Engineer: The target is a HEPN domain-containing protein from a Rhodospirillaceae bacterium: MRISAHIQLANSWQSALAKLDPEVDYLAYLEFSMMLGTTLMNAVLHKRGISDESFDQNHTNRPPISDEMAAQITPDVAEMMSLMSYIERARNLHCRAIGEDRGAPRVLPKWDPKVVTECAAKIEAIQVFAESVIVE

The starting minibinder is: SIDVDNDILDALATVVQAIAAGKATPAMKEATIDFIKEQLKLSDDQISEFFDTPRYGATPDEIRAALEELLSEAQ

Predicted complex (target, then binder):
Amino acid sequence: MRISAHIQLANSWQSALAKLDPEVDYLAYLEFSMMLGTTLMNAVLHKRGISDESFDQNHTNRPPISDEMAAQITPDVAEMMSLMSYIERARNLHCRAIGEDRGAPRVLPKWDPKVVTECAAKIEAIQVFAESVIVE
Amino acid sequence: SIDVDNDILDALATVVQAIAAGKATPAMKEATIDFIKEQLKLSDDQISEFFDTPRYGATPDEIRAALEELLSEAQ
């Protein structure tokens, strides 16, 4: 998808997130934060020439990072991907009961409000980084 | 039907399930409806019909299927 289309979609996710109370609506907050982060991550990967605009990363059918892509990942992009990984794991665990051990029984953990605080800080960092890259 | 990303439909199905289960604030429901209308390009009538249909106890897969059917009808 084109960088401009990712930006338009990111704006829609941001608008949805802005209407939520993260402490009360944490399920939607985590789902929408993961989608916002993925959308922005794809825009960065396209802008830096790491991935072609016809080749988006996603969470349903996430293709592996090729050796060619991996060779182009700089420390700043790797940091964004690490922030994104935290948000994805938080969504998997707290919305879908999918933990680190995929063989374990699916049991939702006791809710910890620090999860949305951490995700909010990390999605903001992704947004700041993505904005700086997209204007390059 | 509009070609919608599988990740978008998967996330929306989970959130709509929470709405149908009565686990959403009015703000969460409004945010979700506004996103669906904007990004899935659905009319107010289509949105009203979809959300006025009872879905208590529906699974995310059943809700996703209902969204996909609605999108195919919008074409």

How does it sit?

Analyst: Every structure and outcome here is a computer prediction, not a measurement. Two binder helices lie against a mostly helical surface. The first sets Ile8, Ala11 and Val15 against largely nonpolar target residues, while its Asp7 hydrogen-bonds to the target's His59–Thr60 loop. The second brings Met28, Phe35 and Gln39 to the interface.

Engineer: What about Phe35→Met? The ring rests against the target's Leu9, Ser12 and Trp13.

Analyst: Computed binding goes down. Methionine keeps Ser12 and Trp13 and reaches the target's Ala16, but Leu9 loses its contacts with binder positions 8, 35 and 39. A flexible chain probably fills this spot less well than a flat ring.

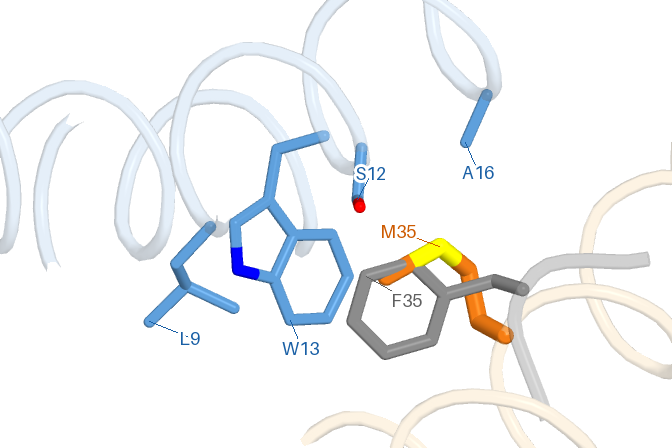
Phe35→Met beside the target's Leu9, Ser12, Trp13 and Ala16, with the old side chain gray, the new one orange and target residues blue. Throughout, dashed lines are the polar contacts of just the one model drawn; the discussion ignores those that don't recur across predictions.

Engineer: And Ile8→Phe, where isoleucine touches the target's Leu9 and Trp13?

Analyst: Predicted affinity decreases sharply. The ring keeps Trp13 but trades Leu9 for the target's Met35, and binder Asp3 ends up near the target's like-charged Asp56. The extra bulk may shift the binder.

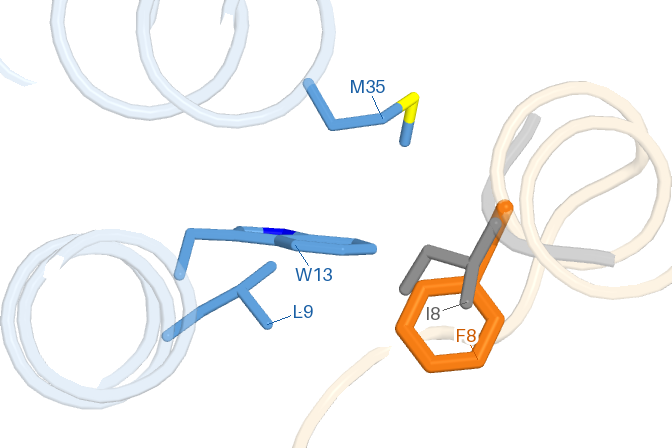
Ile8→Phe with the target's Leu9, Trp13 and Met35.

Engineer: Val15 nestles among the target's Ala28, Glu31 and Phe32. What does Val15→Leu do?

Analyst: That mutant ranks far worse. Leucine meets the same residues, but binder Met28 loses the target's Leu20 and Asp25. A larger side chain may prop the surfaces apart.

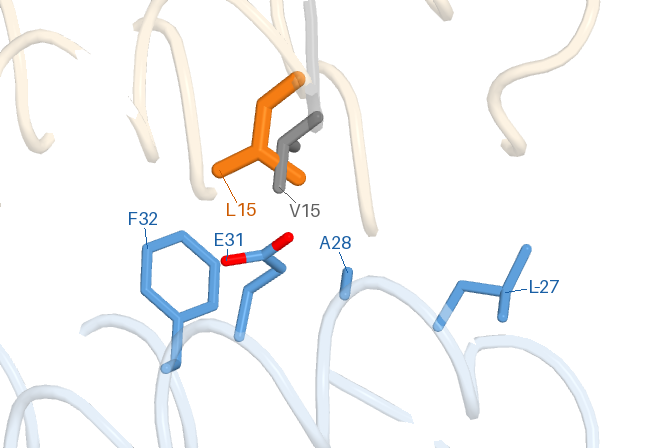
Val15→Leu with the target's Leu27, Ala28, Glu31 and Phe32.

Engineer: How about Val15→Ile, among those same neighbors?

Analyst: It is predicted to bind much more weakly, with no reliable placement on the target. Isoleucine keeps valine's branching, so the extra carbon is the likely problem.

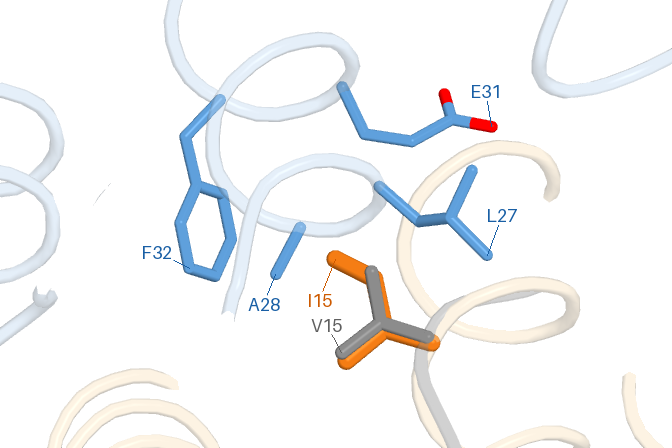
Val15→Ile with the target's Leu27, Ala28, Glu31 and Phe32.

Engineer: Met28 lies against the target's Leu20, Asp25 and Ala28. What happens with Met28→Glu?

Analyst: Computed binding is about unchanged. Glutamate gives up Leu20 and hydrogen-bonds to the target backbone at Leu27 and Ala28, perhaps offsetting repulsion from Asp25. The starting design remains the template.

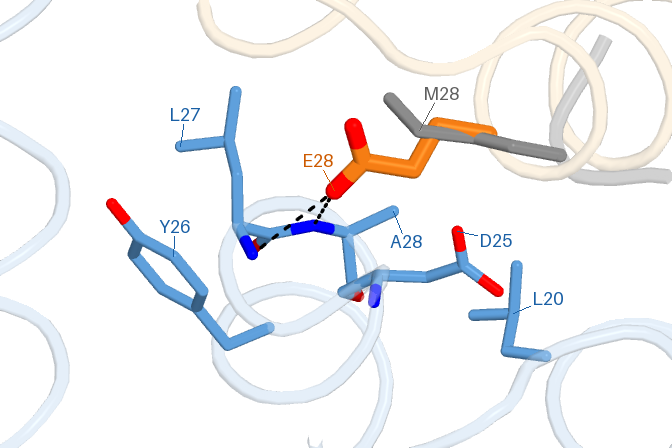
Met28→Glu with the target's Leu20, Asp25, Leu27 and Ala28.

Engineer: What of Ala11→Lys? The alanine touches the target's Met35.

Analyst: It underperforms badly in silico, and its position on the target becomes uncertain. A long, charged chain probably cannot fit where a methyl group did.

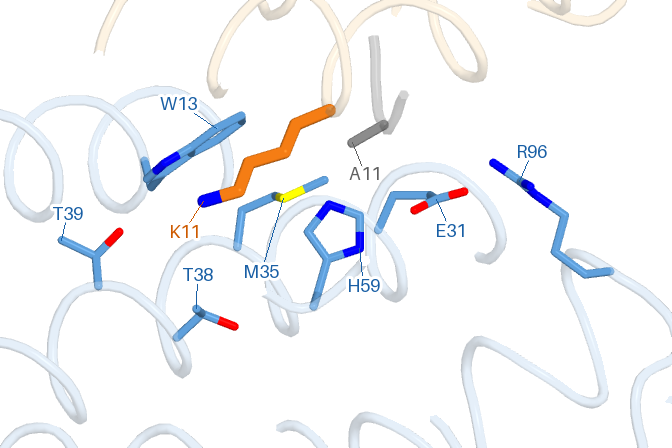
Ala11→Lys with target residues including Trp13, Glu31, Met35 and Arg96.

Engineer: And Ala24→Gly, at a binder loop residue with no steady target contact?

Analyst: Predicted affinity increases, and this mutant becomes the template. Glycine only grazes the target's Val24 and Asp25, but neighboring binder Thr25 gains a backbone hydrogen bond to Asp25. Glycine's flexibility may let the loop settle closer, although binder Asp10 loses its salt bridge to the target's Arg96.

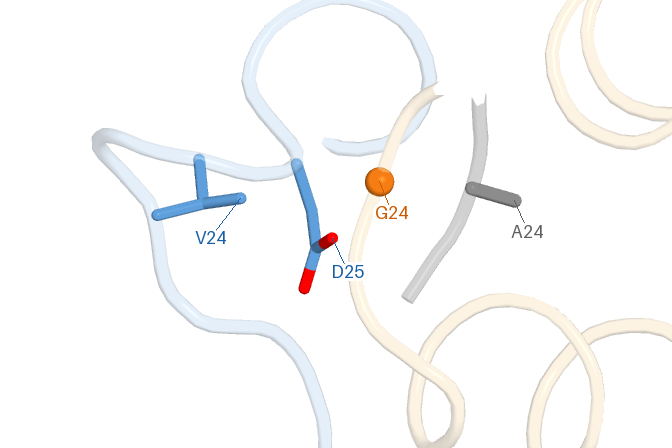
Ala24→Gly with the target's Val24 and Asp25.

Engineer: In this template Ala11 touches the target's Glu31 and Met35. How does Ala11→Tyr fare?

Analyst: Computed binding falls steeply, and no dependable pose emerges. With lysine faring similarly, limited room looks like the common cause.

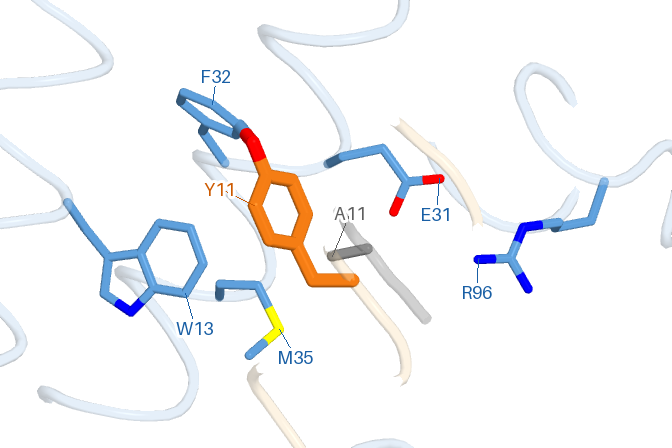
Ala11→Tyr with the target's Trp13, Glu31, Phe32, Met35 and Arg96.

Engineer: What about Phe35→Tyr, at the ring contacting the target's Leu9, Ser12 and Trp13?

Analyst: The mutant ranks far worse. Tyrosine hydrogen-bonds to Trp13 but loses Leu9, and binder Glu38 loses its hydrogen bond to Ser12. Accommodating the hydroxyl seems to cost more than the new bond returns.

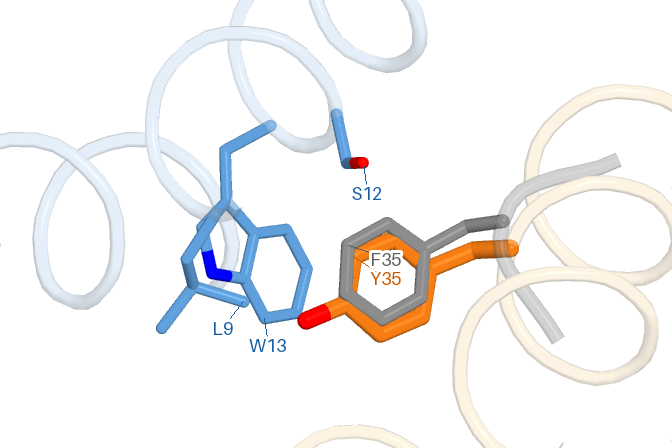
Phe35→Tyr with the target's Leu9, Ser12 and Trp13.

Engineer: And Val15→Ile on the Gly24 template, where valine still meets the target's Ala28, Glu31 and Phe32?

Analyst: Predicted affinity drops greatly. This time isoleucine has a defined pose with the same three neighbors, and binder Asp10 gains a hydrogen bond to the target's Thr60. Those contacts don't explain the drop, though crowding would fit both larger residues.

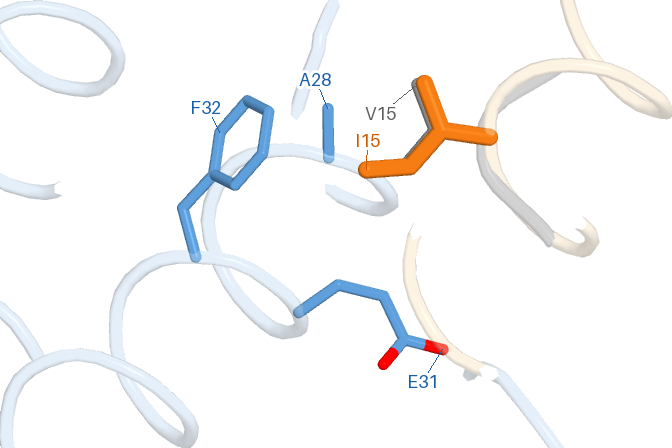
Val15→Ile with the target's Ala28, Glu31 and Phe32.

Engineer: What does Met28→Tyr do to the spot against the target's Leu20, Asp25 and Ala28?

Analyst: It is predicted to bind far more weakly, and its docking is unresolved. Since glutamate is tolerated, the site may accept a slender, flexible chain but not a broad ring.

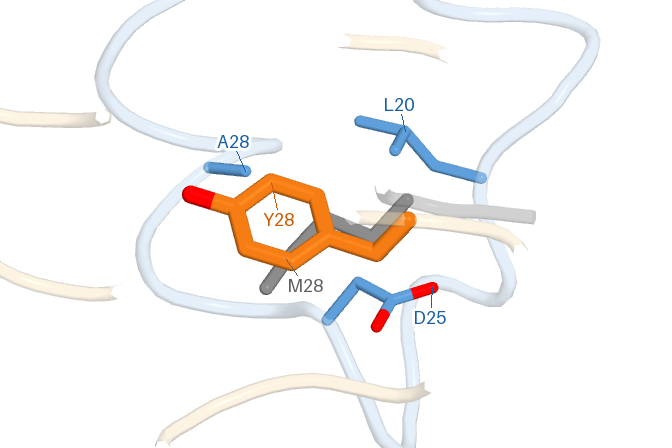
Met28→Tyr with the target's Leu20, Asp25 and Ala28.

Engineer: How about Ile8→Thr, at the contact with the target's Leu9 and Trp13?

Analyst: It ranks about level with the template. Threonine keeps only Trp13. Apparently this position tolerates shrinking better than growing.

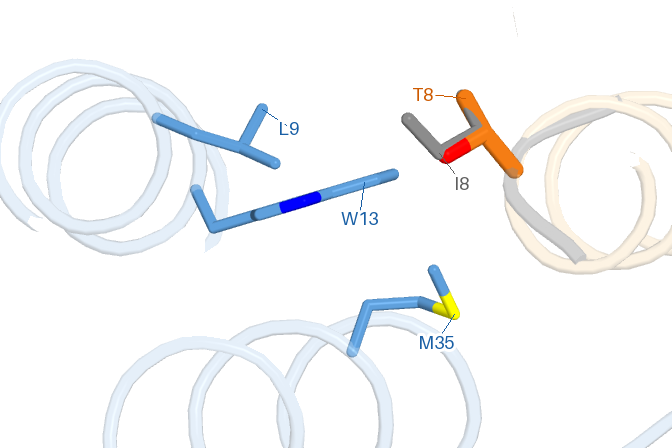
Ile8→Thr with the target's Leu9, Trp13 and Met35.

Engineer: Thr14 touches the target's Glu31 and hydrogen-bonds to its Arg96. What comes of Thr14→Ile?

Analyst: Computed binding hardly moves, so threonine stays. Isoleucine leans on both residues without the hydrogen bond, and contact with their aliphatic portions may compensate.

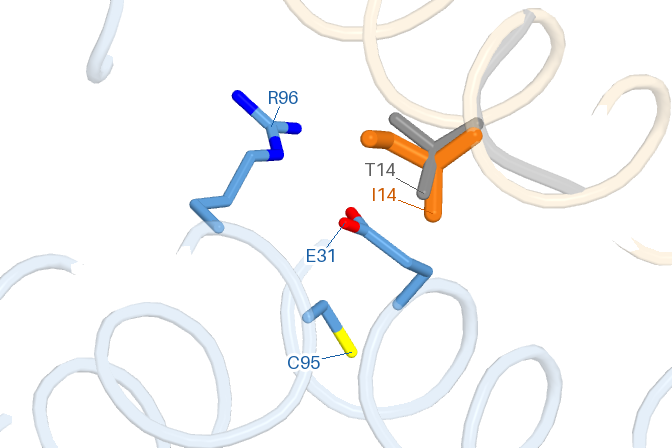
Thr14→Ile with the target's Glu31, Cys95 and Arg96.

Engineer: And Gln39→Met? Glutamine contacts the target's Leu9 and Ser12, hydrogen-bonding to the serine.

Analyst: It outperforms in silico and becomes the template, keeping Gly24. Methionine only brushes those residues. Elsewhere, binder Asp10 regains its salt bridge to the target's Arg96, Thr14 settles against that arginine, and Val15 reaches the target's Leu27, while binder Thr25 loses its backbone bond. The benefit may come from a small reseating of the binder.

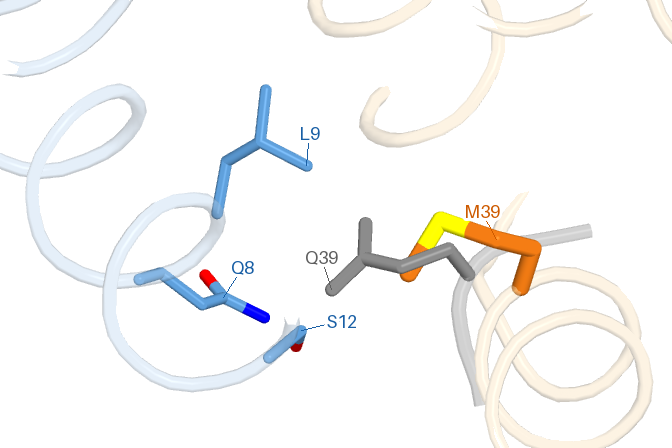
Gln39→Met with the target's Gln8, Leu9 and Ser12.

Engineer: Phe35 now touches the target's Ser12 and Trp13. What does Phe35→Tyr do here?

Analyst: Computed binding goes down heavily. The hydrogen bond to Trp13 forms again, but binder Asp10 loses the target's Arg96, and binder Val15 and Ala18 lose its Leu27. The hydroxyl plausibly disturbs the fit well beyond its own site.

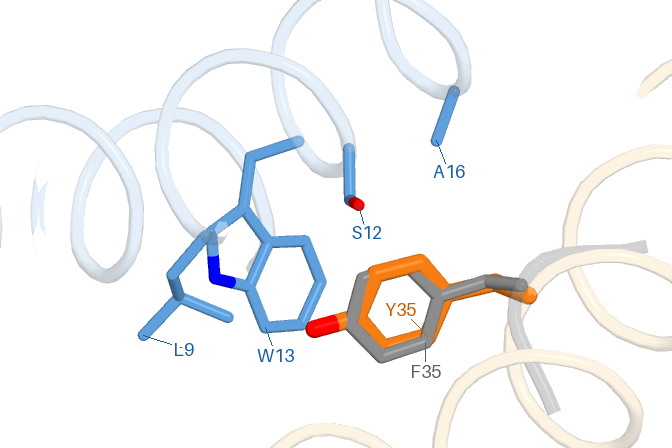
Phe35→Tyr with the target's Leu9, Ser12, Trp13 and Ala16.

Engineer: What about Tyr56→Phe, in a binder loop that just skims the target's Thr60?

Analyst: Predicted affinity is essentially unchanged, and the template stands. Phenylalanine makes no lasting target contact, so the hydroxyl probably matters little. The Asp10–Arg96 salt bridge disappears too, suggesting it is not decisive alone.

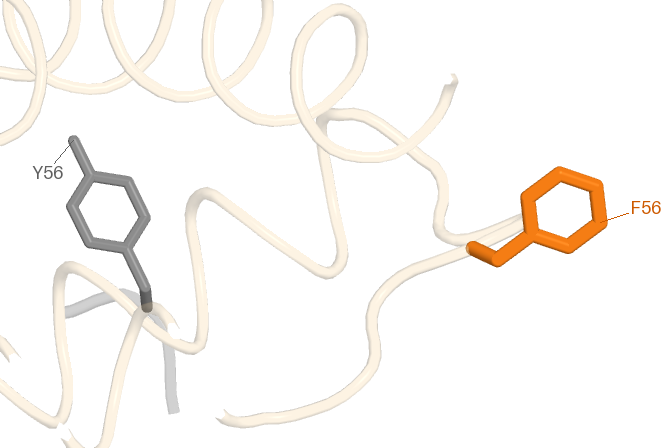
Tyr56→Phe, with the old binder laid onto the new pose and no target residue close enough to draw.

Engineer: Which design is best overall?

Analyst: Ala24→Gly + Gln39→Met, which ranks far better than the start and has a confidently predicted interface: SIDVDNDILDALATVVQAIAAGKGTPAMKEATIDFIKEMLKLSDDQISEFFDTPRYGATPDEIRAALEELLSEAQ

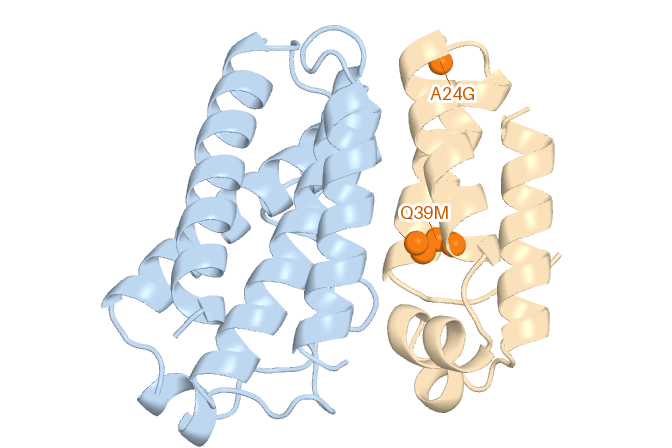
The final complex, with the target pale blue, the binder pale orange and side chains that differ from the start as orange spheres.

Engineer: So what does this target want from a binder?

Analyst: The predictions favor small nonpolar residues on the binder's first helix: Ala11 against the target's Met35, and Val15 against its Ala28, Glu31 and Phe32. They favor phenylalanine at binder position 35 beside the target's Trp13, glycine in the loop at 24, and methionine over glutamine at 39. Binder positions 8, 14 and 28 each accept a polar or a nonpolar side chain of moderate size.

In the final model, binder Asp7 bonds to the target's His59–Thr60 loop, and binder Asp10, Asp34 and Glu49 pair with its Arg91 and Arg96, Lys19, and Arg2 respectively. Binder Phe50 covers the target's Ala5, Gln8 and Leu9. No edit tests these positions directly.

The predictions disfavor larger side chains at binder positions 11 and 15, aromatic rings at 8 and 28, and methionine or tyrosine at 35.